Biochemist: The target is a response regulator receiver protein from Sphaerobacter: MAGTRILVIDDDRSFIHHMQTALRGLGEVRVTTCGVDGLRTVEHWEPDVVMLDLLLHDVDGFTLLERLTGPDCRHRPAVLCLTDGLGAGMRHIRGTYWPVGTVVRTAPAHQLRRAVLHAASTRHRHLAAATA

The starting minibinder is: NEEVEFVRELVRQFKRRSAQRGHHASKKEIETFRNVLEKLLKLFIKNGGDPEAIELLEIIIEYLDEIIEAM

Folding the sequences together gives this model.
């Protein structure tokens, strides 16, 4: 059943369990509750998809986003920014950073799974195009 | 105004998460949130964000800077 490696970087305990349950069976899921541990996990575990909370307590989420999507990240994961249902500001994020998507953290399981699979597929196509 | 409400929701979420941790937000946590808002402000300015949302961000950042200075 191995498939997509999914890292969740989110310190909001009320949603961590929901996300772990929703993503069960989709691949291997790891959770970190701070930005520093998240970055270390990206370097050592090389996730395919990172689900990122912008409101982390230790490192601003835009700094993480910049590091994950920038030239210094050798492993280029797809990033899904977690939102609380208002997406208007998120279009500025998607217009500036790539590959970046958004998903509502309280979304039903099928929407979370679809977002992750879409993000992983987008990353795969990007990596494949780089070798052509 | 959707972008104004997006900014207000970020403030509400910061307060909610601080309350869930059972402590007043630390100086570091306030600085981290302030940095999120400043980067969002820069994105809104660069990408033609709503002027009312930009003004709200500037006001909130100024208040956070005052709080940080007092700590």
């Amino acid at each position: 059943m191995a498939g997509t490696r999914i890292l969740v970087i989110d310190d909001d305990r009320s949603f961590i369990h929901h996300m772990q349950t929703a993503l069960r069976g989709l691949g291997e899921v790891r959770v970190t509750t701070c930005g520093v541990d998240g970055l270390r996990t990206v370097e050592h575990w090389e996730p395919d998809v990172v689900m990122l909370d912008l409101l982390l307590h230790d490192v601003d989420g835009f700094t993480l986003l910049e590091r994950l999507t920038g030239p210094d990240c050798r492993h280029r994961p797809a990033v899904l920014c977690l939102t609380d249902g208002l997406g208007a500001g998120m279009r500025h994020i998607r217009g500036t950073y790539w590959p970046v998507g958004t998903v509502v953290r309280t979304a039903p399981a099928h929407q979370l799974r679809r977002a992750v699979l879409h993000a992983a597929s987008t990353r795969h196509r990007h990596l494949a195009a780089a070798t052509a | 105004n959707e972008e104004v409400e997006f900014v207000r929701e970020l403030v509400r979420q910061f307060k909610r998460r601080s309350a869930q941790r059972g402590h007043h937000a630390s100086k570091k946590e306030i600085e981290t949130f302030r940095n999120v808002l400043e980067k969002l402000l820069k994105l809104f300015i660069k990408n033609g964000g709503d002027p009312e949302a930009i003004e709200l961000l500037e006001i909130i950042i100024e208040y956070l800077d005052e709080i940080i200075e007092a700590m």

Where do they meet?

Structural biologist: The binder's first two helices cover the target's acidic patch (Asp10, Asp11, Asp12, Asp53, Asp84), its stretch from Leu55 to Glu66, and its helix around His92. Every structure and binding verdict here is computed, not measured. Substitutions are always in the binder, and each design is compared with the parent, the best so far.

Biochemist: Take Arg21Lys/Val36Thr/Phe44Tyr. Arg21 grazes target Asp11 and His57, Val36 meets Asp60 and Phe62, and Phe44 meets Gly89 and His92. Is the prediction helpful, harmful or neutral?

Structural biologist: Neutral, so the parent stays. Thr36, shaped like valine, retains target Phe62, and Tyr44 hydrogen-bonds to Gly89's backbone. Lys21 makes no lasting contact.

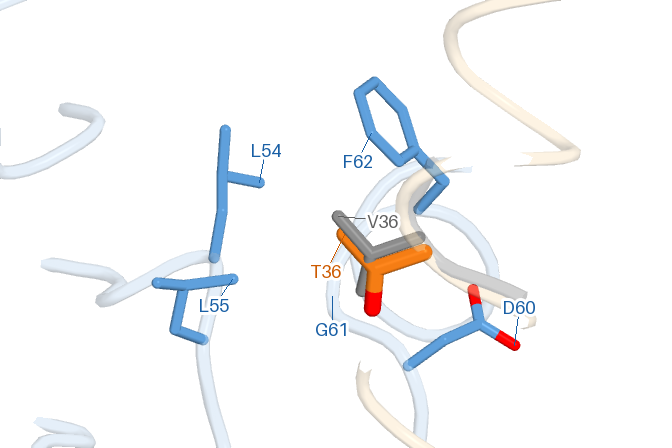
Val36Thr near target Leu55, Asp60 and Phe62, with the old side chain gray, the new orange and target residues blue. In every panel, a dashed line is a polar contact in that particular model; the text follows the consensus of the predictions, so the two can differ.

Biochemist: In Gln13Glu/Arg16Lys/Thr32Val/Lys39Arg, the old residues touch target Asp84, Asp12, the His57 loop and Asp60/Phe62/Thr63/Glu66, respectively. Would it help or hurt predicted binding?

Structural biologist: Neither, really. Glu13 faces a like charge and Lys16 loses its salt bridge, but binder Arg17 picks up target Asp84 and Arg39 keeps Glu66, perhaps compensating.

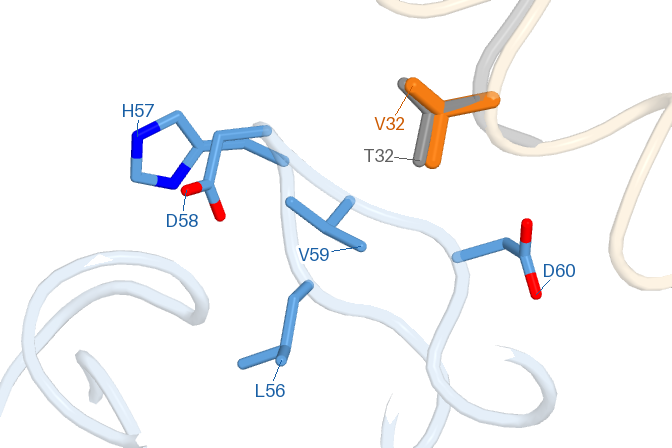
Thr32Val beside target His57, Val59 and Asp60.

Biochemist: Next is Glu3Leu/Glu5Gln/Phe44Leu. Glu3 binds target Arg91 and His92, Glu5 brushes Leu86, and Phe44 lies on Gly89 and His92. Is the computed effect positive, negative or null?

Structural biologist: Essentially null. Leu3 gives up the polar bonds but retains target Ala88, and Leu44 still covers His92. Hydrophobic packing apparently suffices here.

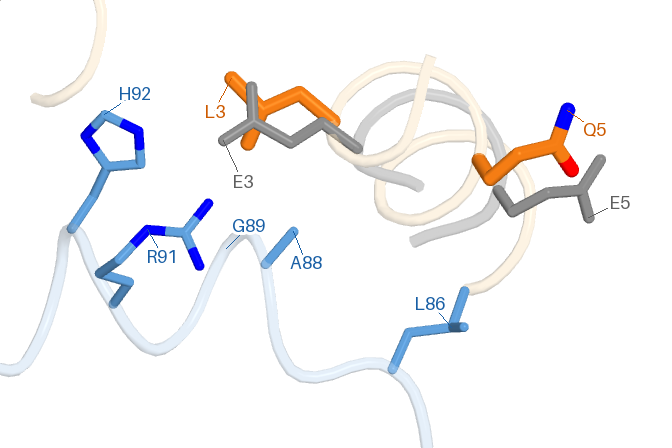
Glu3Leu/Glu5Gln near target Leu86, Ala88, Arg91 and His92.

Biochemist: Rate Glu3Gln/Arg17Tyr/Leu40Gly/Phe44Ile. Besides the contacts at 3 and 44, Arg17 pairs with target Asp11, Asp12 and Asp53, and Leu40 rests on Phe62.

Structural biologist: It is predicted to hurt. Tyr17 keeps only target Leu55, Gly40 scarcely reaches Phe62, Ile44 disengages, and Gln3 loses Arg91. Losing both salt bridges and packing probably explains it.

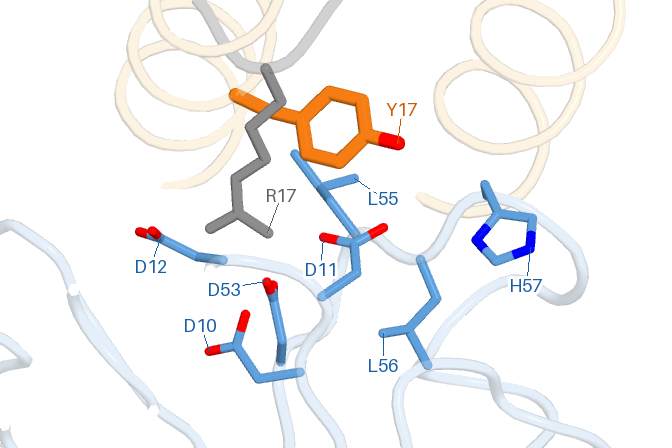
Arg17Tyr among target Asp11, Asp12, Asp53 and Leu55.

Biochemist: Would Glu2Pro/Arg17Lys/Lys28Ala help or hurt? Glu2 and Lys28 skim target Ala88 and Asp58; Arg17 sits among the aspartates, close to Arg105.

Structural biologist: Help, by prediction, and it becomes the parent. Lys17 bridges target Asp10, Asp11 and Asp53 without crowding positive Arg105, so its compact charge may fit better. Pro2, a plausible helix starter, might contribute too; Ala28 loses contact.

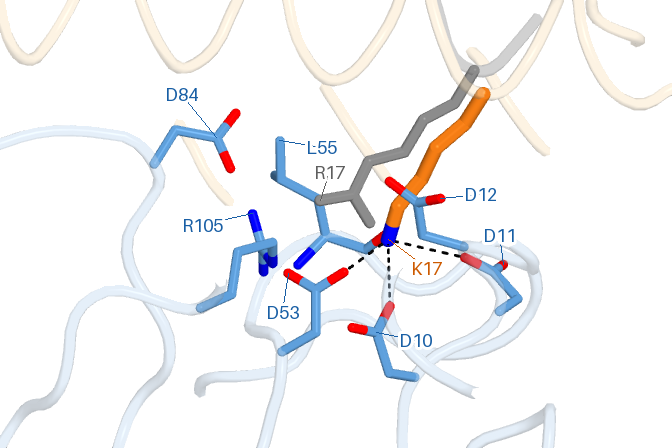
Arg17Lys with target Asp10, Asp11, Asp53 and Arg105.

Biochemist: What sign does Phe6Met/Gln13Glu/Arg16Phe/Phe44Gln take? Phe6 covers target Gly89 and Met90, Gln13 now bonds to Asp53 and Arg105, Arg16 bridges Asp12 and Asp84, and Phe44 covers His92.

Structural biologist: Strongly negative in the model. Phe16 detaches, while Glu13 gains target Arg105 but faces Asp53 and Asp84. Met6 and Gln44 keep some contact. Less positive charge against an acidic patch is a likely cause.

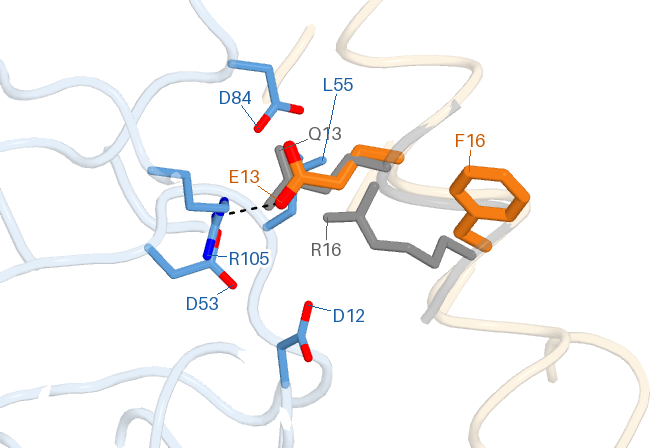
Gln13Glu/Arg16Phe near target Asp12, Asp53, Asp84 and Arg105.

Biochemist: Rate Ala28Lys/Thr32Val/Phe44Tyr/Asn47Thr. Ala28 is free, Thr32 touches target Val59 and Asp60, and Phe44 and Asn47 share His92, also reaching Gly89 and Thr96, respectively.

Structural biologist: It improves predicted binding and is carried forward, restoring Lys28. Val32 spans target His57 through Asp60, Tyr44 bonds to Gly89's backbone, and Thr47 holds His92. Val32 and Tyr44 each appeared in neutral designs, so the benefit may depend on the combination.

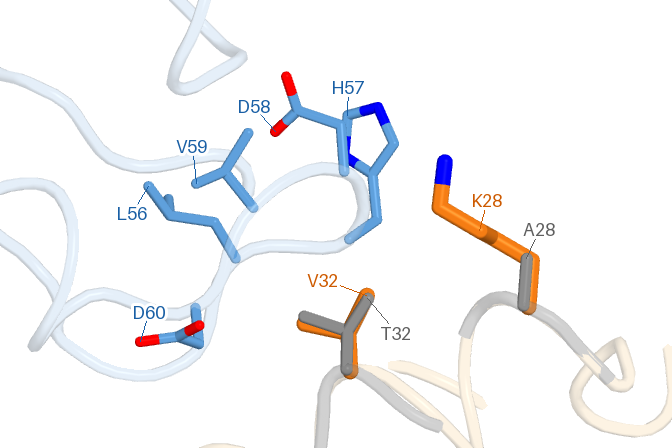
Thr32Val/Ala28Lys along target His57 through Asp60.

Biochemist: Would Phe6Glu/Glu9Tyr/Lys17Arg/Gly48His help or hurt? Phe6 contacts target Gly89, Met90 and Ile93; Glu9 bonds to Thr83 and Gly85; Lys17 holds three aspartates; Gly48 grazes His92.

Structural biologist: Hurt, the model says. Glu6 trades hydrophobic packing for backbone bonds, Tyr9 loses target Thr83, and Arg17 again approaches Arg105. His48 adds little. Uncovering the nonpolar patch may be costly.

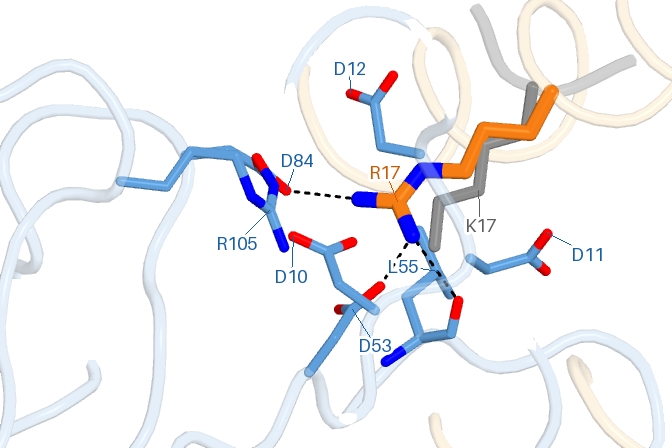
Lys17Arg near target Asp53, Asp84 and Arg105.

Biochemist: In Glu5Asp/His23Arg/Asn35Gln/Glu58Arg, only Asn35 steadily touches the target, at Asp60. Positive, negative or null?

Structural biologist: Predicted positive, giving a new parent. Gln35 still meets target Asp60 and the others stay unengaged, so contacts don't explain it. Extra positive charge might suit this acidic site.

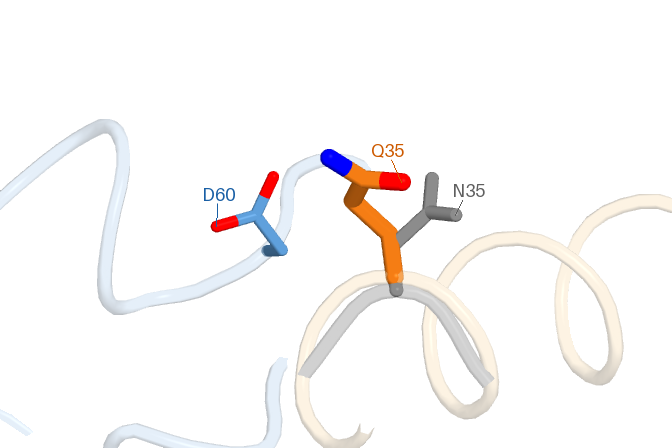
Asn35Gln beside target Asp60.

Biochemist: Rate Pro2Arg/Phe6Tyr/Arg16Tyr/Glu29Asp. The old residues touch target Ala88, the Met90/Ile93 patch, Asp12/Asp84 and His57, in that order.

Structural biologist: It weakens modelled binding. Arg2 keeps target Ala88, but Tyr6 loses Ile93, Tyr16 forms no salt bridges, and shorter Asp29 hardly reaches His57. These losses probably add up.

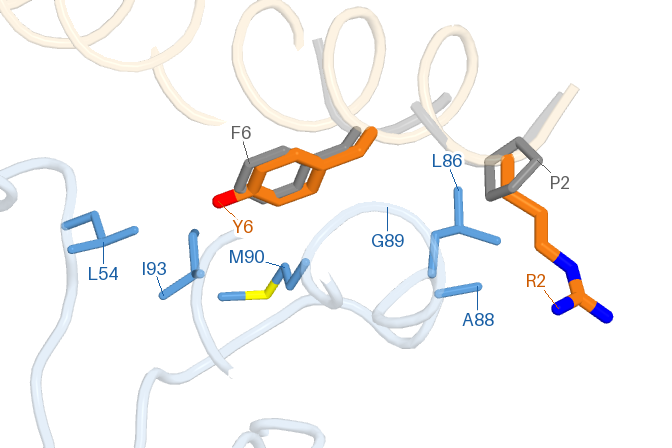
Phe6Tyr/Pro2Arg near target Ala88, Met90 and Ile93.

Biochemist: Would Glu9Gln/Val32Met/Val36Glu/Gly49Thr help or hurt? Glu9 bonds to target Thr83 and Asp84's backbone, Val32 spans the His57 loop, Val36 meets Leu55, Asp60 and Phe62, and Gly49 skims His92.

Structural biologist: Hurt badly, by prediction. Glu36 puts charge against hydrophobic residues and beside target Asp60, a likely penalty. Met32 retains only Val59 and Gln9 loses its hydrogen bonds, though Thr49 gains one to His92.

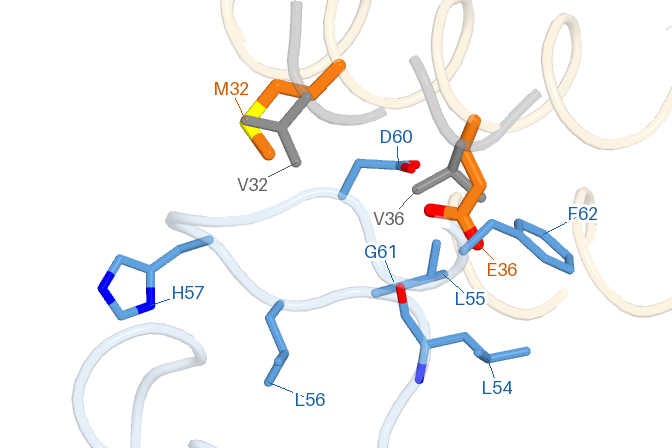
Val36Glu/Val32Met near target Leu55, Asp60 and Phe62.

Biochemist: What about the sign for Glu3Asp/Phe6Leu/Ser26Thr? Glu3 binds target Arg91 and His92, Phe6 covers Gly89, Met90 and Ile93, and Ser26 is free.

Structural biologist: About null in the calculation. Asp3 keeps both polar bonds, and Leu6 retains target Gly89 and Met90 while losing Ile93. Preserving the chemistry seems enough.

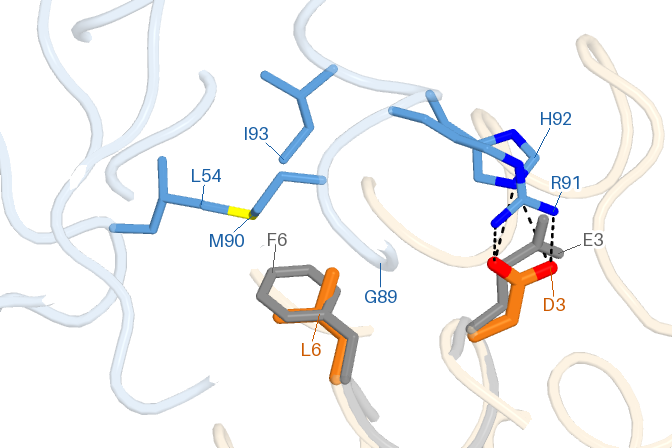
Phe6Leu/Glu3Asp near target Met90, Arg91, His92 and Ile93.

Biochemist: Rate Glu3Leu/Glu9Asp/Phe33Leu/Lys39Arg. Glu3 pairs with target Arg91, Glu9 bonds to Thr83, Phe33 touches Leu55, and Lys39 bridges Asp60 and Glu66.

Structural biologist: Predicted to hurt. Leu33 and Arg39 keep those partners. Leu3 loses its salt bridge, but that was tolerated earlier, so I suspect Asp9, apparently too short for glutamate's hydrogen bonds.

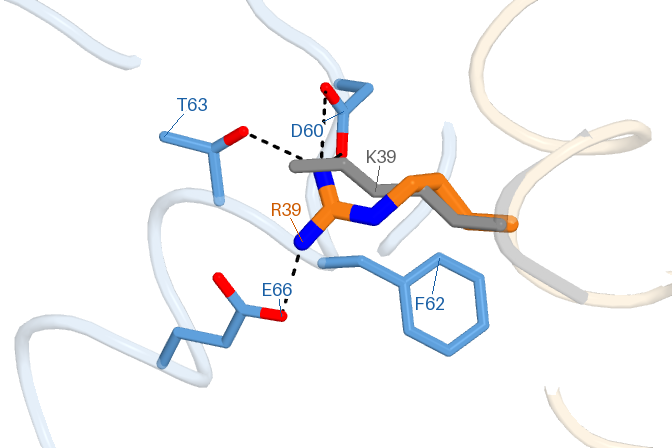
Lys39Arg with target Asp60, Phe62, Thr63 and Glu66.

Biochemist: Would Arg16His/Val32Tyr/Gln35Arg/Lys39Tyr help or hurt? Arg16 bridges target Asp12 and Asp84, Val32 and Gln35 touch Asp60, and Lys39 bridges Asp60 and Glu66.

Structural biologist: The prediction is much worse. His16 and Tyr39 forfeit those salt bridges, probably outweighing new hydrogen bonds from Tyr32 to target Asp58's backbone and Tyr39 to Glu66. Arg35 merely rests on Asp60.

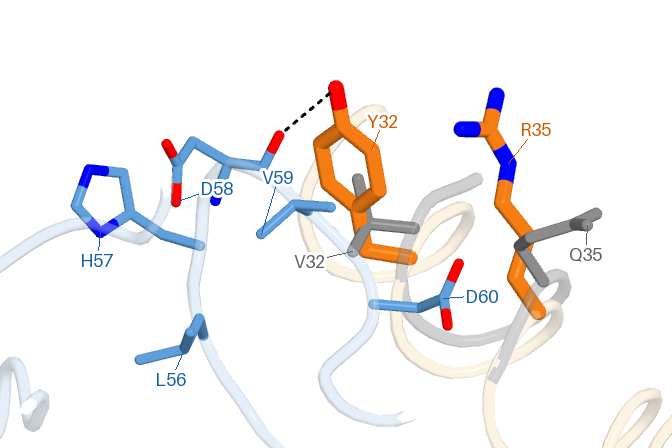
Val32Tyr/Gln35Arg along target His57 through Asp60.

Biochemist: Consider Leu10Val/Val32Gly/Lys39Glu/Leu43Phe. Leu10 grazes target Leu55, Val32 covers the His57 loop, Lys39 binds two acids, and Leu43 meets His92, Ile93 and Thr96. Positive, negative or null?

Structural biologist: Sharply negative, and the model cannot place the binder reliably, so new contacts are unknown. Plausibly Glu39 repels target Asp60 and Glu66, while Gly32 removes packing and loosens its helix.

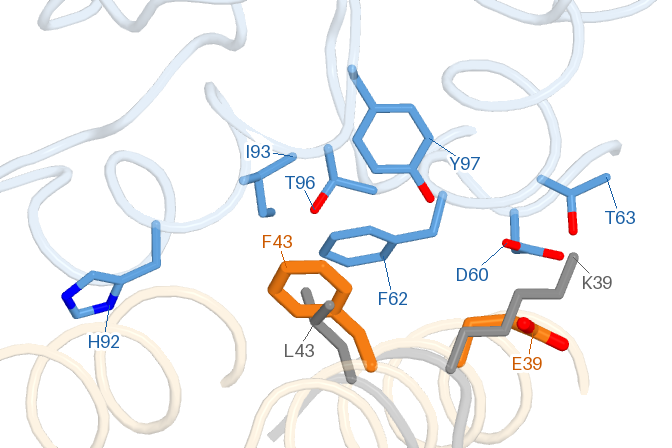
Lys39Glu/Leu43Phe with target Asp60, Phe62, His92 and Ile93.

Biochemist: Rate Glu3His/Phe6Met/Gln13His/Gln35Tyr. These positions currently touch target Arg91/His92, Met90/Ile93, Asp84 and Asp60, respectively.

Structural biologist: A large predicted loss, although His13 bonds to target Asp53 and Arg105 and Tyr35 keeps Asp60. His3 loses Arg91 and Met6 loses Ile93, but similar losses were tolerated before, so contacts explain it only partly.

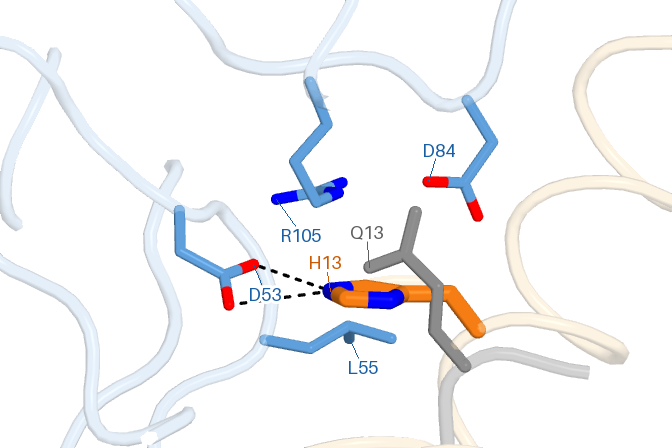
Gln13His among target Asp53, Leu55, Asp84 and Arg105.

Biochemist: Would Glu3Met/Gln13Met/Val32Leu/Tyr44Arg help or hurt? Glu3 binds target Arg91, Gln13 touches Asp84, Val32 spans the His57 loop, and Tyr44 holds Gly89 and His92.

Structural biologist: Hurt considerably, as modelled. Leu32 keeps the loop and Met13 adds packing, but Met3 loses target Arg91 and Arg44 nearly leaves His92. The grip on that helix probably suffers.

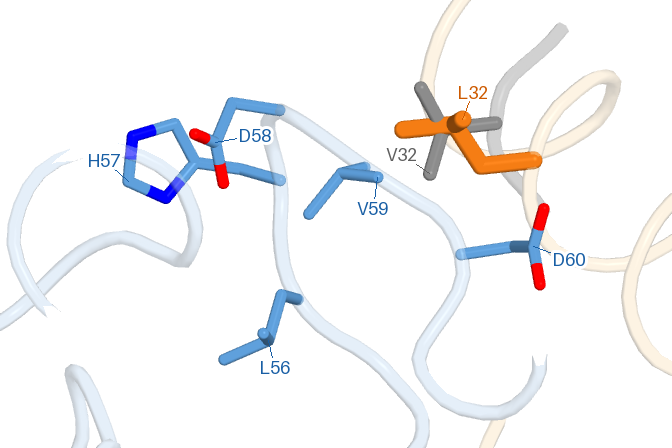
Val32Leu along target His57 through Asp60.

Biochemist: And the sign for Glu9Met/Gln13Glu/Lys28Phe/Lys39Arg? Glu9 bonds to target Thr83 and Asp84's backbone, Gln13 touches Asp84, Lys28 touches Asp58, and Lys39 bridges Asp60 and Glu66.

Structural biologist: Negative, by prediction. Phe28 and Arg39 retain those partners, but Met9 cannot make the hydrogen bonds, Glu13 faces target Asp84, and binder Arg16 loses its bridge there. Since Glu13 and Arg39 were once tolerated together, Met9 is a reasonable suspect.

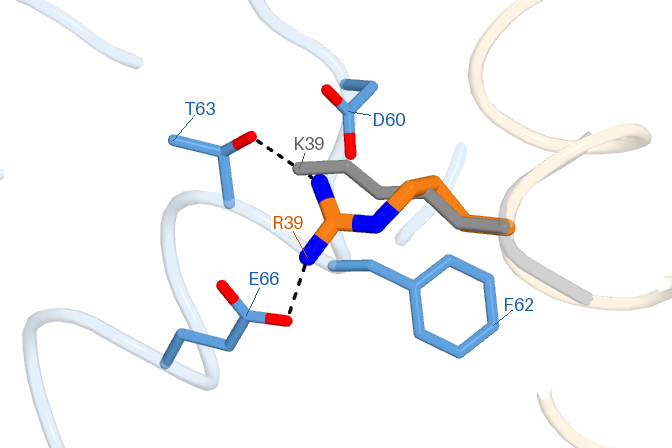
Lys39Arg beside target Asp60, Thr63 and Glu66.

Biochemist: Which design comes out best overall?

Structural biologist: The one carrying Glu2Pro/Glu5Asp/Arg17Lys/His23Arg/Thr32Val/Asn35Gln/Phe44Tyr/Asn47Thr/Glu58Arg. It is predicted to bind far better than the start, with a confidently modelled interface: NPEVDFVRELVRQFKRKSAQRGRHASKKEIEVFRQVLEKLLKLYIKTGGDPEAIELLRIIIEYLDEIIEAM

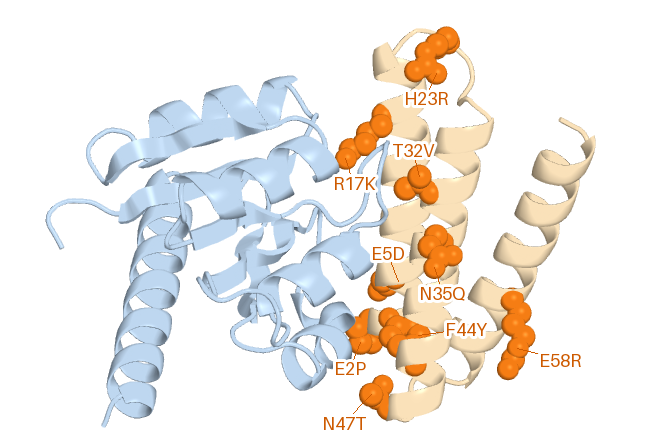
The final complex, target pale blue and binder pale orange, with side chains that differ from the start as orange spheres.

Biochemist: So what does this target want from a binder?

Structural biologist: Substitutions came in groups, so individual preferences are inferences. The predictions favor positive charge facing the target's acids: binder Lys17 at Asp10, Asp11 and Asp53, Arg16 at Asp12 and Asp84, and Lys39 at Asp60 and Glu66. They also favor binder Glu9, long enough to hydrogen-bond to target Thr83, and, less strictly, an acid at 3 for target Arg91.

For packing, they favor binder Val32 on the target's His57 loop, a small uncharged residue at 36 with Leu40 against target Phe62, and phenylalanine or leucine at 6 against target Met90. Binder Leu43, Tyr44 and Thr47 surround target His92.

They disfavor acids at binder positions 6, 36 and 39, aromatics replacing the charges at 16, 17 and 39, glycine at 32 or 40, and arginine at 44. An extra hydrogen bond does not appear to make up for disrupted salt bridges and packing.